The target was a TonB-dependent receptor from Rhodanobacteraceae.

Target sequence, possibly a single domain: MGTVSGKTKNGFTYQGDHAPASAGRVIWTATFRRDGDYAGMRHGCLYGMQDVPPSALDDLVKADIEATWGDAS

Starting nanobody, numbered sequentially along the chain: DVQLVESGGGLVQAGGSLRLSCAASGFSISGYGLYWGRQAPGKGREWVSGIDKTGTTKYYASSVKGRFTISRDNAKNTLYLQMNNLKPEDTALYYCATFMIDYRLSSRVVLYWGQGTQVTVSS

The predicted pose of the binder on its target:
């Protein structure tokens, strides 16, 4: 299990959790906040992860989290 | 089109140094983590080193730590690997790679990598 955090281009912060890679998949959940207030949550799954080194895992999860939230307004 | 082209390989004696380059085209490397892998004859691929999109976090396999240095130059759209104190066991095809997420059919991670550059270390 791993955790990630970051900020979206449109000013939200997020904290996400992801499972270890299993069968080439990584399942994640993320909570989004604006100015400290809860704004929502998303979940998703990255596929094709069988060749991904552990050092690349967090960055890919963060990219997917941020893309999922990108049109939230 | 995403392309990665490696260069700088060659034949070198043990203890020597080489600097590998990976020129990217069709995308800006500034948004992506970048990685060096290698494949020796008769062996599977192994990841050698990685660098995140900001250049702040660098990763090395234990077999190369202290001898290899990864770096990136986003303005030149190029990744580098400085290899020092080379050993015969470093002989391999070295390739650079990046991972991208293809959102057209779910969030599928796609590996892009080049043809590689040969490094041969003689004893």
């Amino acid at each position: 299990m791993g955790t990630v955090s970051g900020k979206t281009k449109n000013g939200f912060t997020y904290q996400g959790d992801h499972a270890p890679a299993s069968a080439g998949r990584v399942i994640w959940t993320a909570t989004f906040r604006r100015d400290g207030d809860y704004a929502g949550m998303r979940h998703g799954c990255l596929y094709g992860m069988q060749d991904v080194p552990p050092s690349a895992l967090d960055d890919l999860v963060k990219a997917d989290i941020e893309a999922t939230w990108g049109d939230a307004s | 089109d995403v392309q990665l082209v490696e260069s700088g390989g060659g034949l070198v004696q043990a203890g020597g140094s080489l600097r590998l380059s990976c020129a990217a085209s069709g995308f800006s490397i500034s948004g992506y983590g970048l990685y060096w892998g290698r494949q020796a004859p008769g062996k599977g691929r192994e990841w050698v080193s990685g660098i995140d999109k900001t250049g702040t976090t660098k990763y090395y396999a234990s077999s190369v730590k202290g001898r290899f240095t990864i770096s990136r130059d986003n303005a030149k759209n190029t990744l580098y690997l400085q290899m020092n104190n080379l050993k015969p066991e470093d002989t391999a095809l070295y390739y650079c790679a990046t991972f991208m997420i293809d959102y057209r059919l779910s969030s599928r991670v796609v590996l892009y990598w080049g043809q590689g550059t040969q490094v041969t270390v003689s004893s």

All structures and effects below were computed predictions, and none was confirmed by experiment.

With Y103P in the binder's CDR3, predicted binding appeared diminished relative to the starting design, which remained the reference. Y103 had rested against A67 on a target helix, and the proline variant could not be placed with confidence. Losing the ring's packing or constraining the loop backbone could each have contributed.

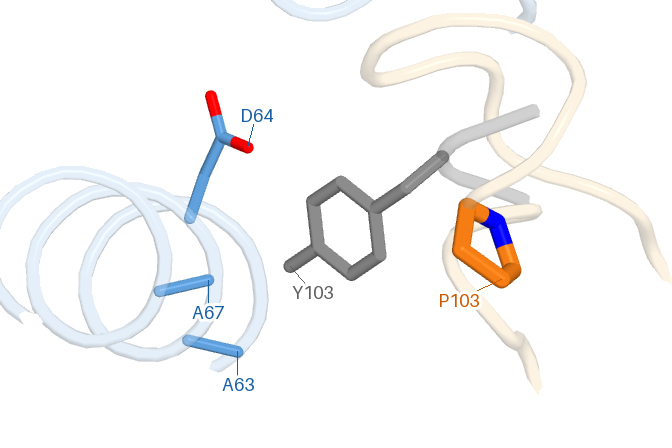
Y103P near target A63, D64 and A67, with the old side chain gray, the new one orange and target residues blue. Each close-up shows one of several predicted models, with close polar atoms joined by dashes; a bond that most other predictions lack is treated as absent in the text.

Relative to the reference, V109N in CDR3 seemed to strongly disfavor complex formation. V109 had packed against target M49 and L60 while hydrogen bonding to the Y47 strand, backbone to backbone. No reliable pose emerged with asparagine, whose polar amide probably suited these hydrophobic neighbors poorly.

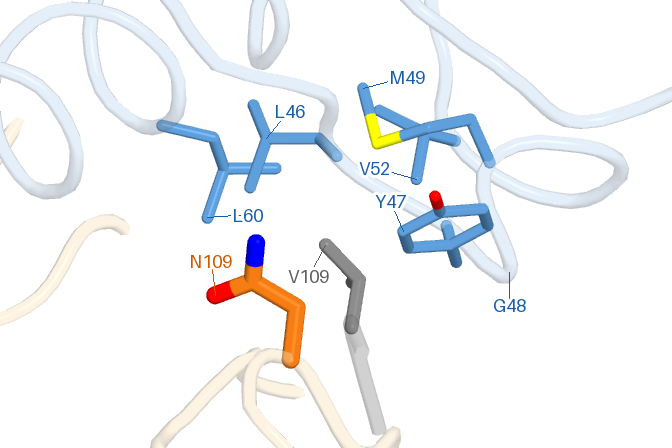
V109N overlaid on the reference pose, near target Y47, M49 and L60.

Once F99T and S107M were made in CDR3, the binder was expected to grip far more loosely than the reference. F99 had covered target D51, V52, P53, A56 and L60. Binder S107 had touched target L46, paired with the Y47 backbone and hydrogen bonded to D64. The variant's placement was uncertain, and either change could have been responsible.

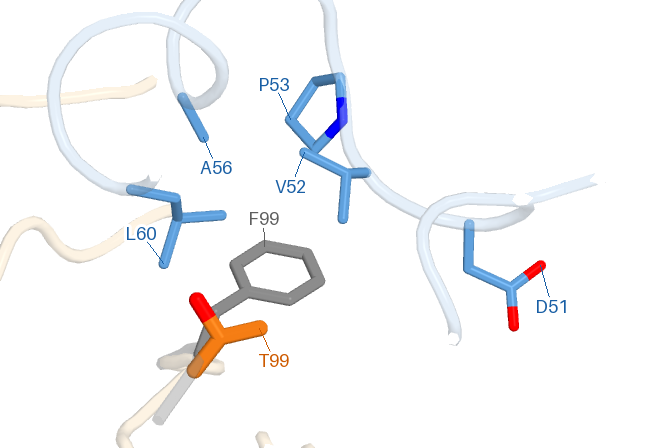
F99T overlaid on the reference pose, near target V52, P53 and L60.

S107M was then examined alone, and it greatly diminished predicted binding. Again no dependable pose was found, so this change was damaging even with F99 intact. Methionine lacks serine's hydroxyl and was probably too long for the space between target L46 and D64.

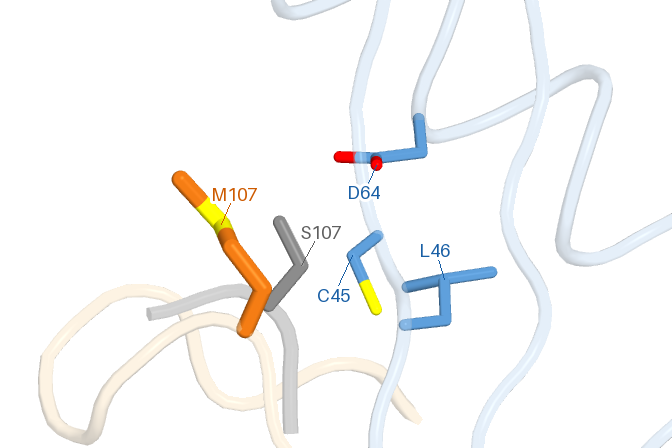
S107M beside target C45, L46 and D64.

The computed effect of Y35I, in CDR1, was strongly unfavorable. Y35 had leaned on A56 in the target helix. The shorter, branched isoleucine may have been unable to reach that surface, although its own contacts could not be established.

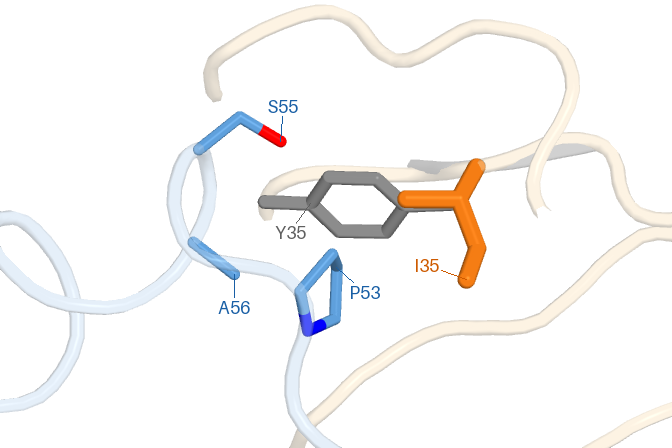
Y35I overlaid on the reference pose, near target P53, S55 and A56.

In the presence of F99K and V109M, predicted binding appeared sharply reduced. Both original side chains had met target L60, and the variant found no convincing pose. A charged lysine on this largely nonpolar patch was a plausible cause, but its effect could not be separated from that of the longer methionine.

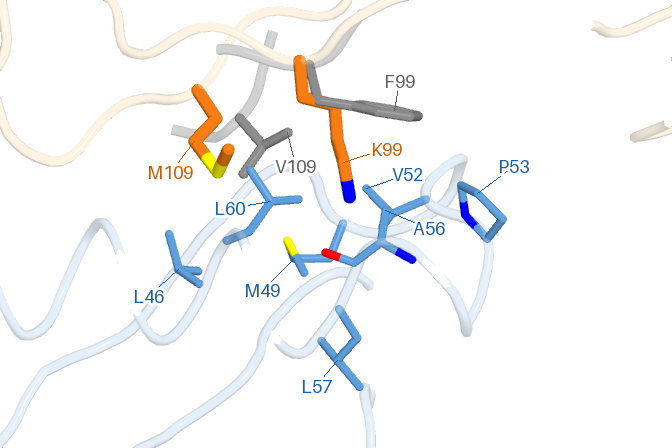
F99K and V109M overlaid on the reference pose, near target M49, V52 and L60.

Compared with the reference, I101Y in CDR3 seemed to disfavor the modelled complex. I101 had packed against target L46, L60 and D64. Tyrosine instead lay along A63, D64 and A67 of the helix and hydrogen bonded to D64. Elsewhere, binder S106 lost contact with target Y47, and binder D52 was no longer close to target D59. The new hydrogen bond apparently did not repay the lost packing on the leucines.

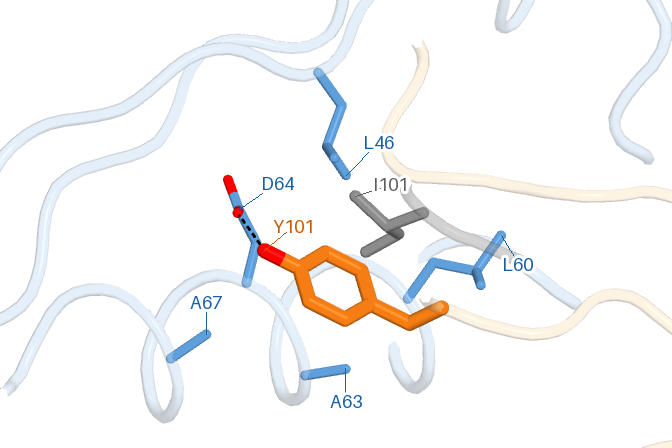
I101Y among target L46, L60, A63, D64 and A67.

Once I101P was made, the predicted grip was far looser than that of the reference. No trustworthy pose remained to show what became of the contacts with target L46, L60 and D64. Proline has less reach than isoleucine and may also have distorted CDR3.

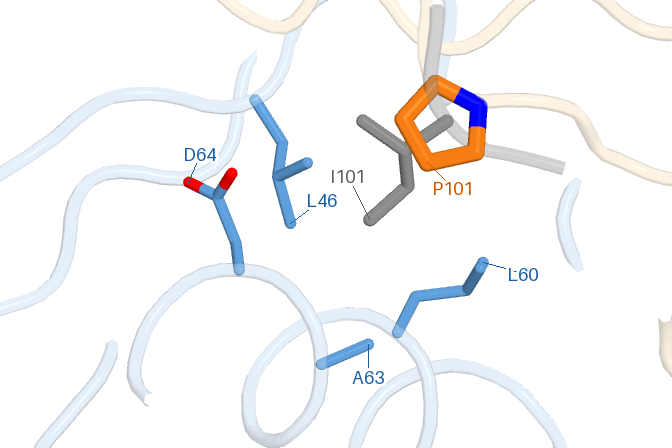
I101P near target L46, L60 and D64.

D52N in CDR2 and S106V in CDR3 were examined together, and they enhanced predicted binding. Binder D52 had placed a negative charge near target D59, which the neutral asparagine only grazed. Valine, like the serine before it, lay against target Y47 but offered the ring more nonpolar surface. Either reduced repulsion or better packing could have helped. Both changes were carried forward in the new reference.

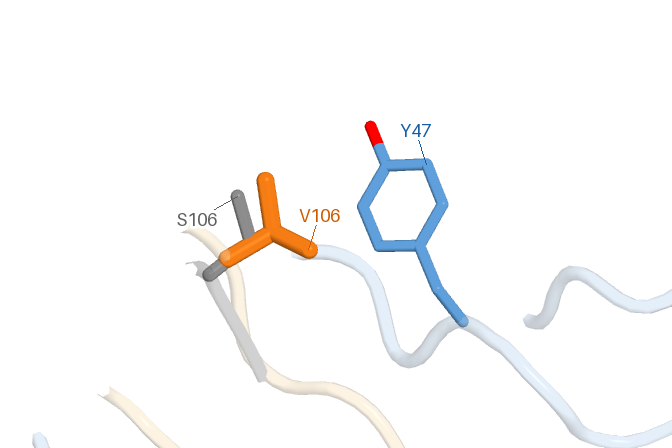
S106V beside target Y47.

The computed effect of L111G, in CDR3, was favorable. Neither leucine nor glycine made steady contact with the target, so local contacts did not explain the gain. Elsewhere, binder Y35 gained packing on target S55, binder V109 on target L46, and framework W113 on target D51. Binder W47 lost its hydrogen bond to the target D51 backbone, and F99 left target D51 and A56. Glycine may have let the loop settle differently. This variant became the reference.

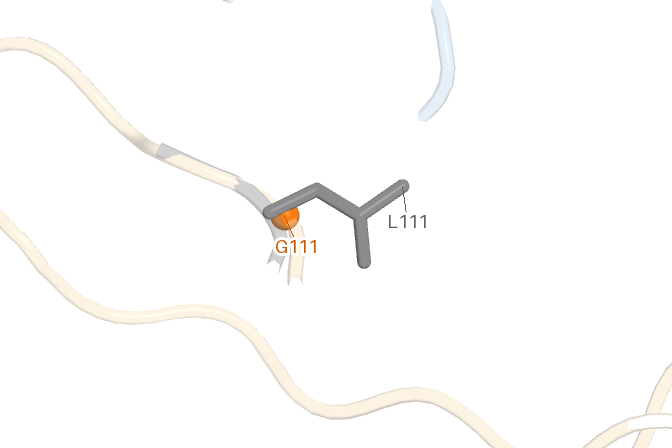
L111G, with no target residue close enough to be drawn.

With I101W and V106L present, predicted binding appeared greatly diminished. I101 had spanned target L46, L60 and D64, and V106 had rested on target Y47. Both replacements kept a hydrophobic character but added bulk, so crowding was plausible. Without a reliable pose or separate variants, neither could be singled out.

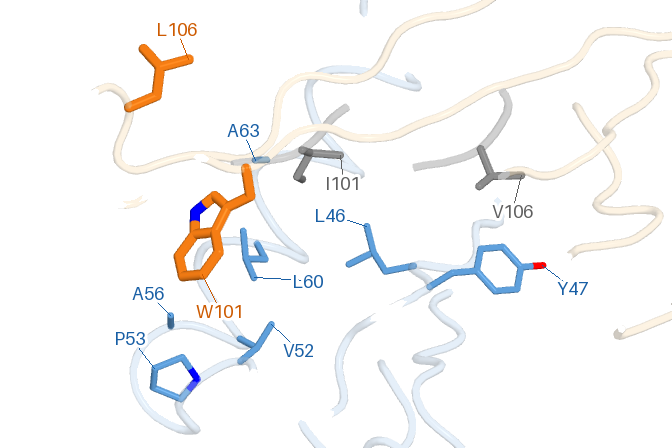
I101W and V106L near target L46, Y47 and L60.

Relative to the reference, S107T with R108S seemed to strongly disfavor complex formation. S107 had hydrogen bonded to the target Y47 backbone and to D64, whereas R108 had only brushed target Y47 and G48. The new contacts were uncertain. Threonine's extra methyl may have fitted poorly despite the retained hydroxyl, though a cost from losing arginine could not be excluded.

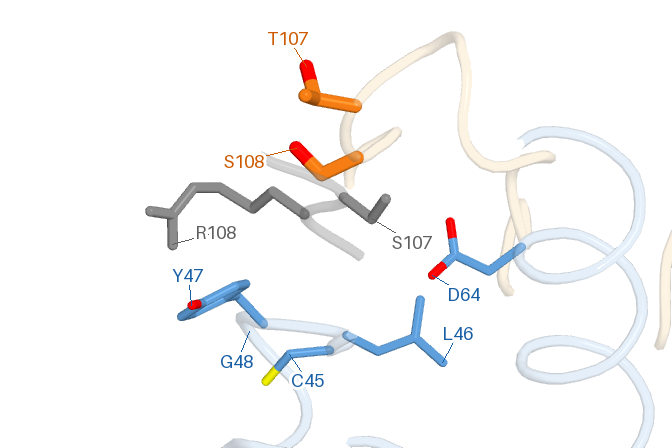
S107T and R108S overlaid on the reference pose, near target Y47, G48 and D64.

Once Y35I and I101Y were combined, the binder was expected to hold the target far more loosely. In the reference, Y35 had covered target P53, S55 and A56, while I101 had reached target L46, L60 and D64. The pair gave no credible pose. Each change had been unfavorable alone in the starting design, and there was no sign that they compensated for each other.

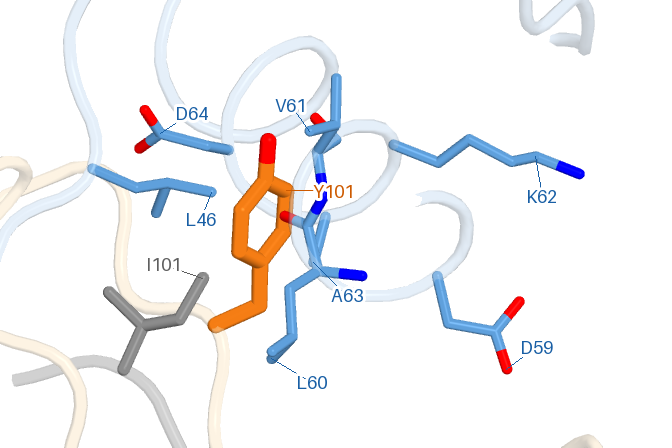
I101Y overlaid on the reference pose, near target L46, L60 and D64.

The reversion N52D was examined next, and it left predicted binding essentially unaffected. The like charge returned beside target D59, and binder K53 lost its backbone hydrogen bond to that residue, at no evident cost. This suggested that S106V had supplied most of the earlier paired gain, although the background now included G111. The reference kept N52.

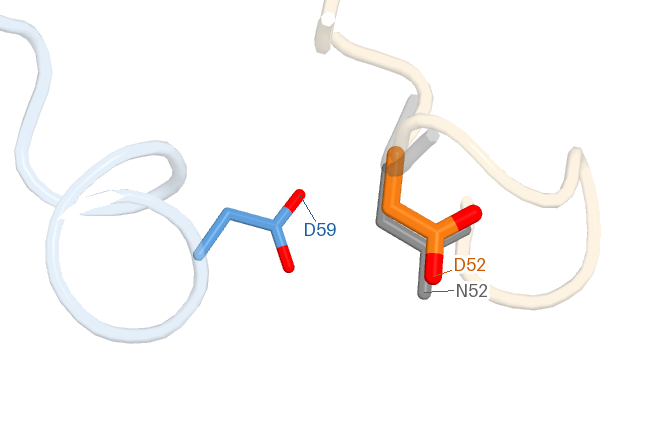
N52D beside target D59.

The computed effect of I101D with Y103L was strongly unfavorable. I101 had lain against target L46, L60 and D64, and Y103 against target A67. The variant could not be placed reliably. Aspartate would have brought a negative charge next to the leucines and acidic D64, a likely mismatch, but the loss of the tyrosine ring may also have mattered.

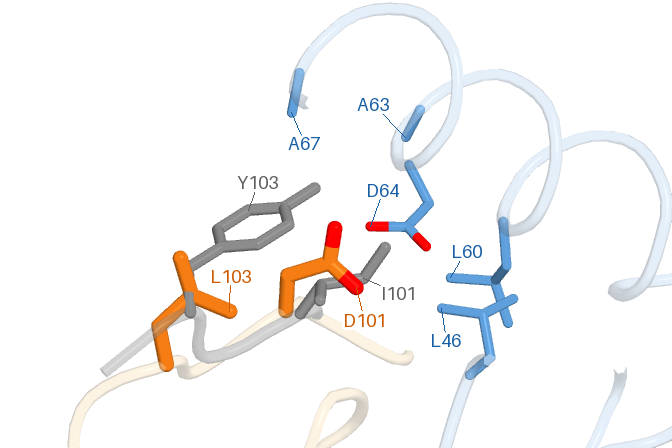
I101D and Y103L overlaid on the reference pose, near target L46, L60, D64 and A67.

In the presence of S107L, predicted binding appeared much weaker. Serine had linked the target Y47 strand to helical D64 through hydrogen bonds, and leucine yielded no clear binding mode. As with methionine, a larger side chain without a hydroxyl probably did not suit this spot.

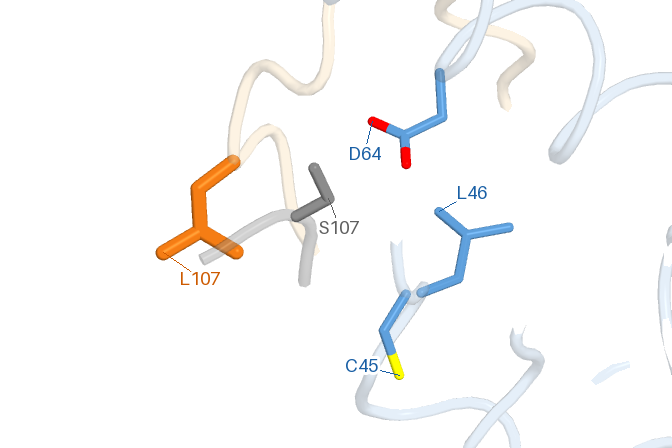
S107L overlaid on the reference pose, near target C45, L46 and D64.

Compared with the reference, F99N seemed to heavily disfavor the modelled complex. The phenyl ring had packed against target V52, P53 and L60, and the pose was uncertain without it. A small polar amide was presumably a poor substitute on this nonpolar surface, consistent with the paired variants that carried threonine or lysine here.

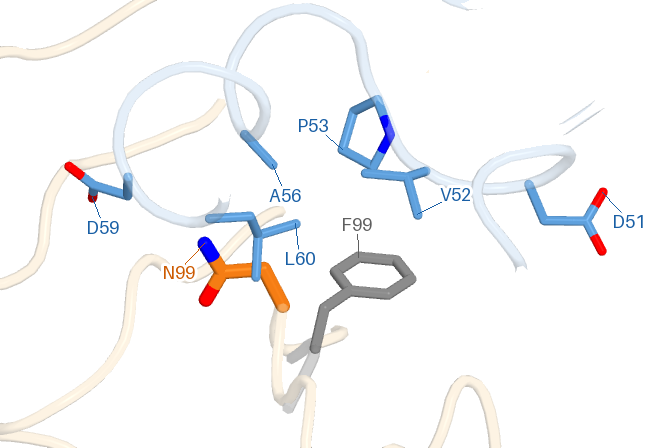
F99N overlaid on the reference pose, near target V52, P53 and L60.

Once G33R was made in CDR1, the binder was predicted to grip far more loosely than the reference. Glycine had scarcely reached target D59. Arginine formed a salt bridge with it, packed on it and S55, and hydrogen bonded to the S55 backbone. Binder S107 and R108 also gained packing on target L46 and Y47, respectively. However, binder Y35 left target S55, V109 left target L46, and K53 lost its hydrogen bond to target D59. These exchanges did not readily explain so large a decline, though the bulky arginine may have shifted the binder's seating.

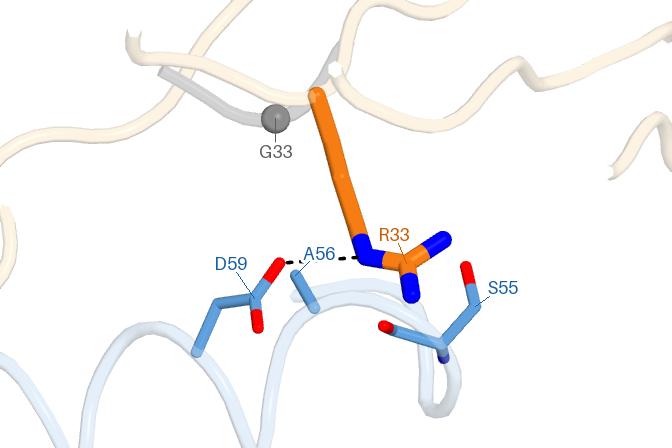
G33R near target S55, A56 and D59.

The best variant overall carried D52N, S106V and L111G. It ranked far above the starting design in predicted binding, and its interface was modelled with confidence.

Its sequence was: DVQLVESGGGLVQAGGSLRLSCAASGFSISGYGLYWGRQAPGKGREWVSGINKTGTTKYYASSVKGRFTISRDNAKNTLYLQMNNLKPEDTALYYCATFMIDYRLVSRVVGYWGQGTQVTVSS

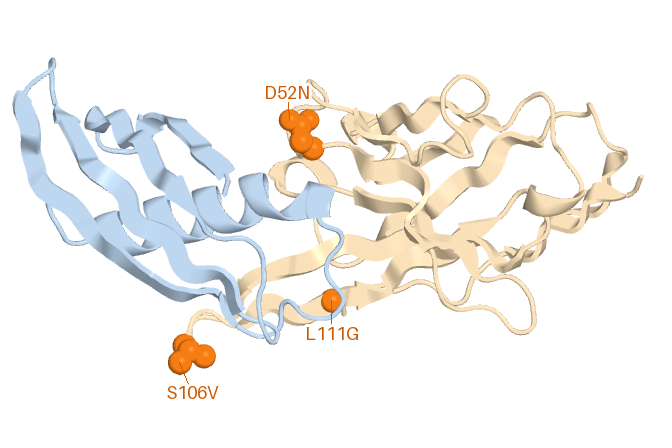
The whole final complex, with the target pale blue, the binder pale orange and the side chains changed by D52N, S106V and L111G as orange spheres.

The predictions favored a binder whose CDR3 covered the nonpolar surface between the target's strand and helix. That meant an aromatic F99 against target V52, P53 and L60, an aliphatic I101 against target L46 and L60, and a compact hydrophobic V109 against target L46, M49 and L60. Binder S107 and V109 paired with the target Y47 backbone, and position 107 appeared to need a small serine able to hydrogen bond to target D64. Around this core, the predictions favored binder Y35 over target P53, S55 and A56, Y103 on target A67, probably valine at 106 on target Y47, and glycine over leucine at 111. Position 52 accepted either asparagine or aspartate.

The predictions argued against polar or charged side chains at binder positions 99, 101 and 109, proline at 101 or 103, isoleucine at 35, added bulk at 101 or 107, and arginine at 33. New polar bonds to the target's aspartates did not pay off in the variants that gave up existing packing while making them.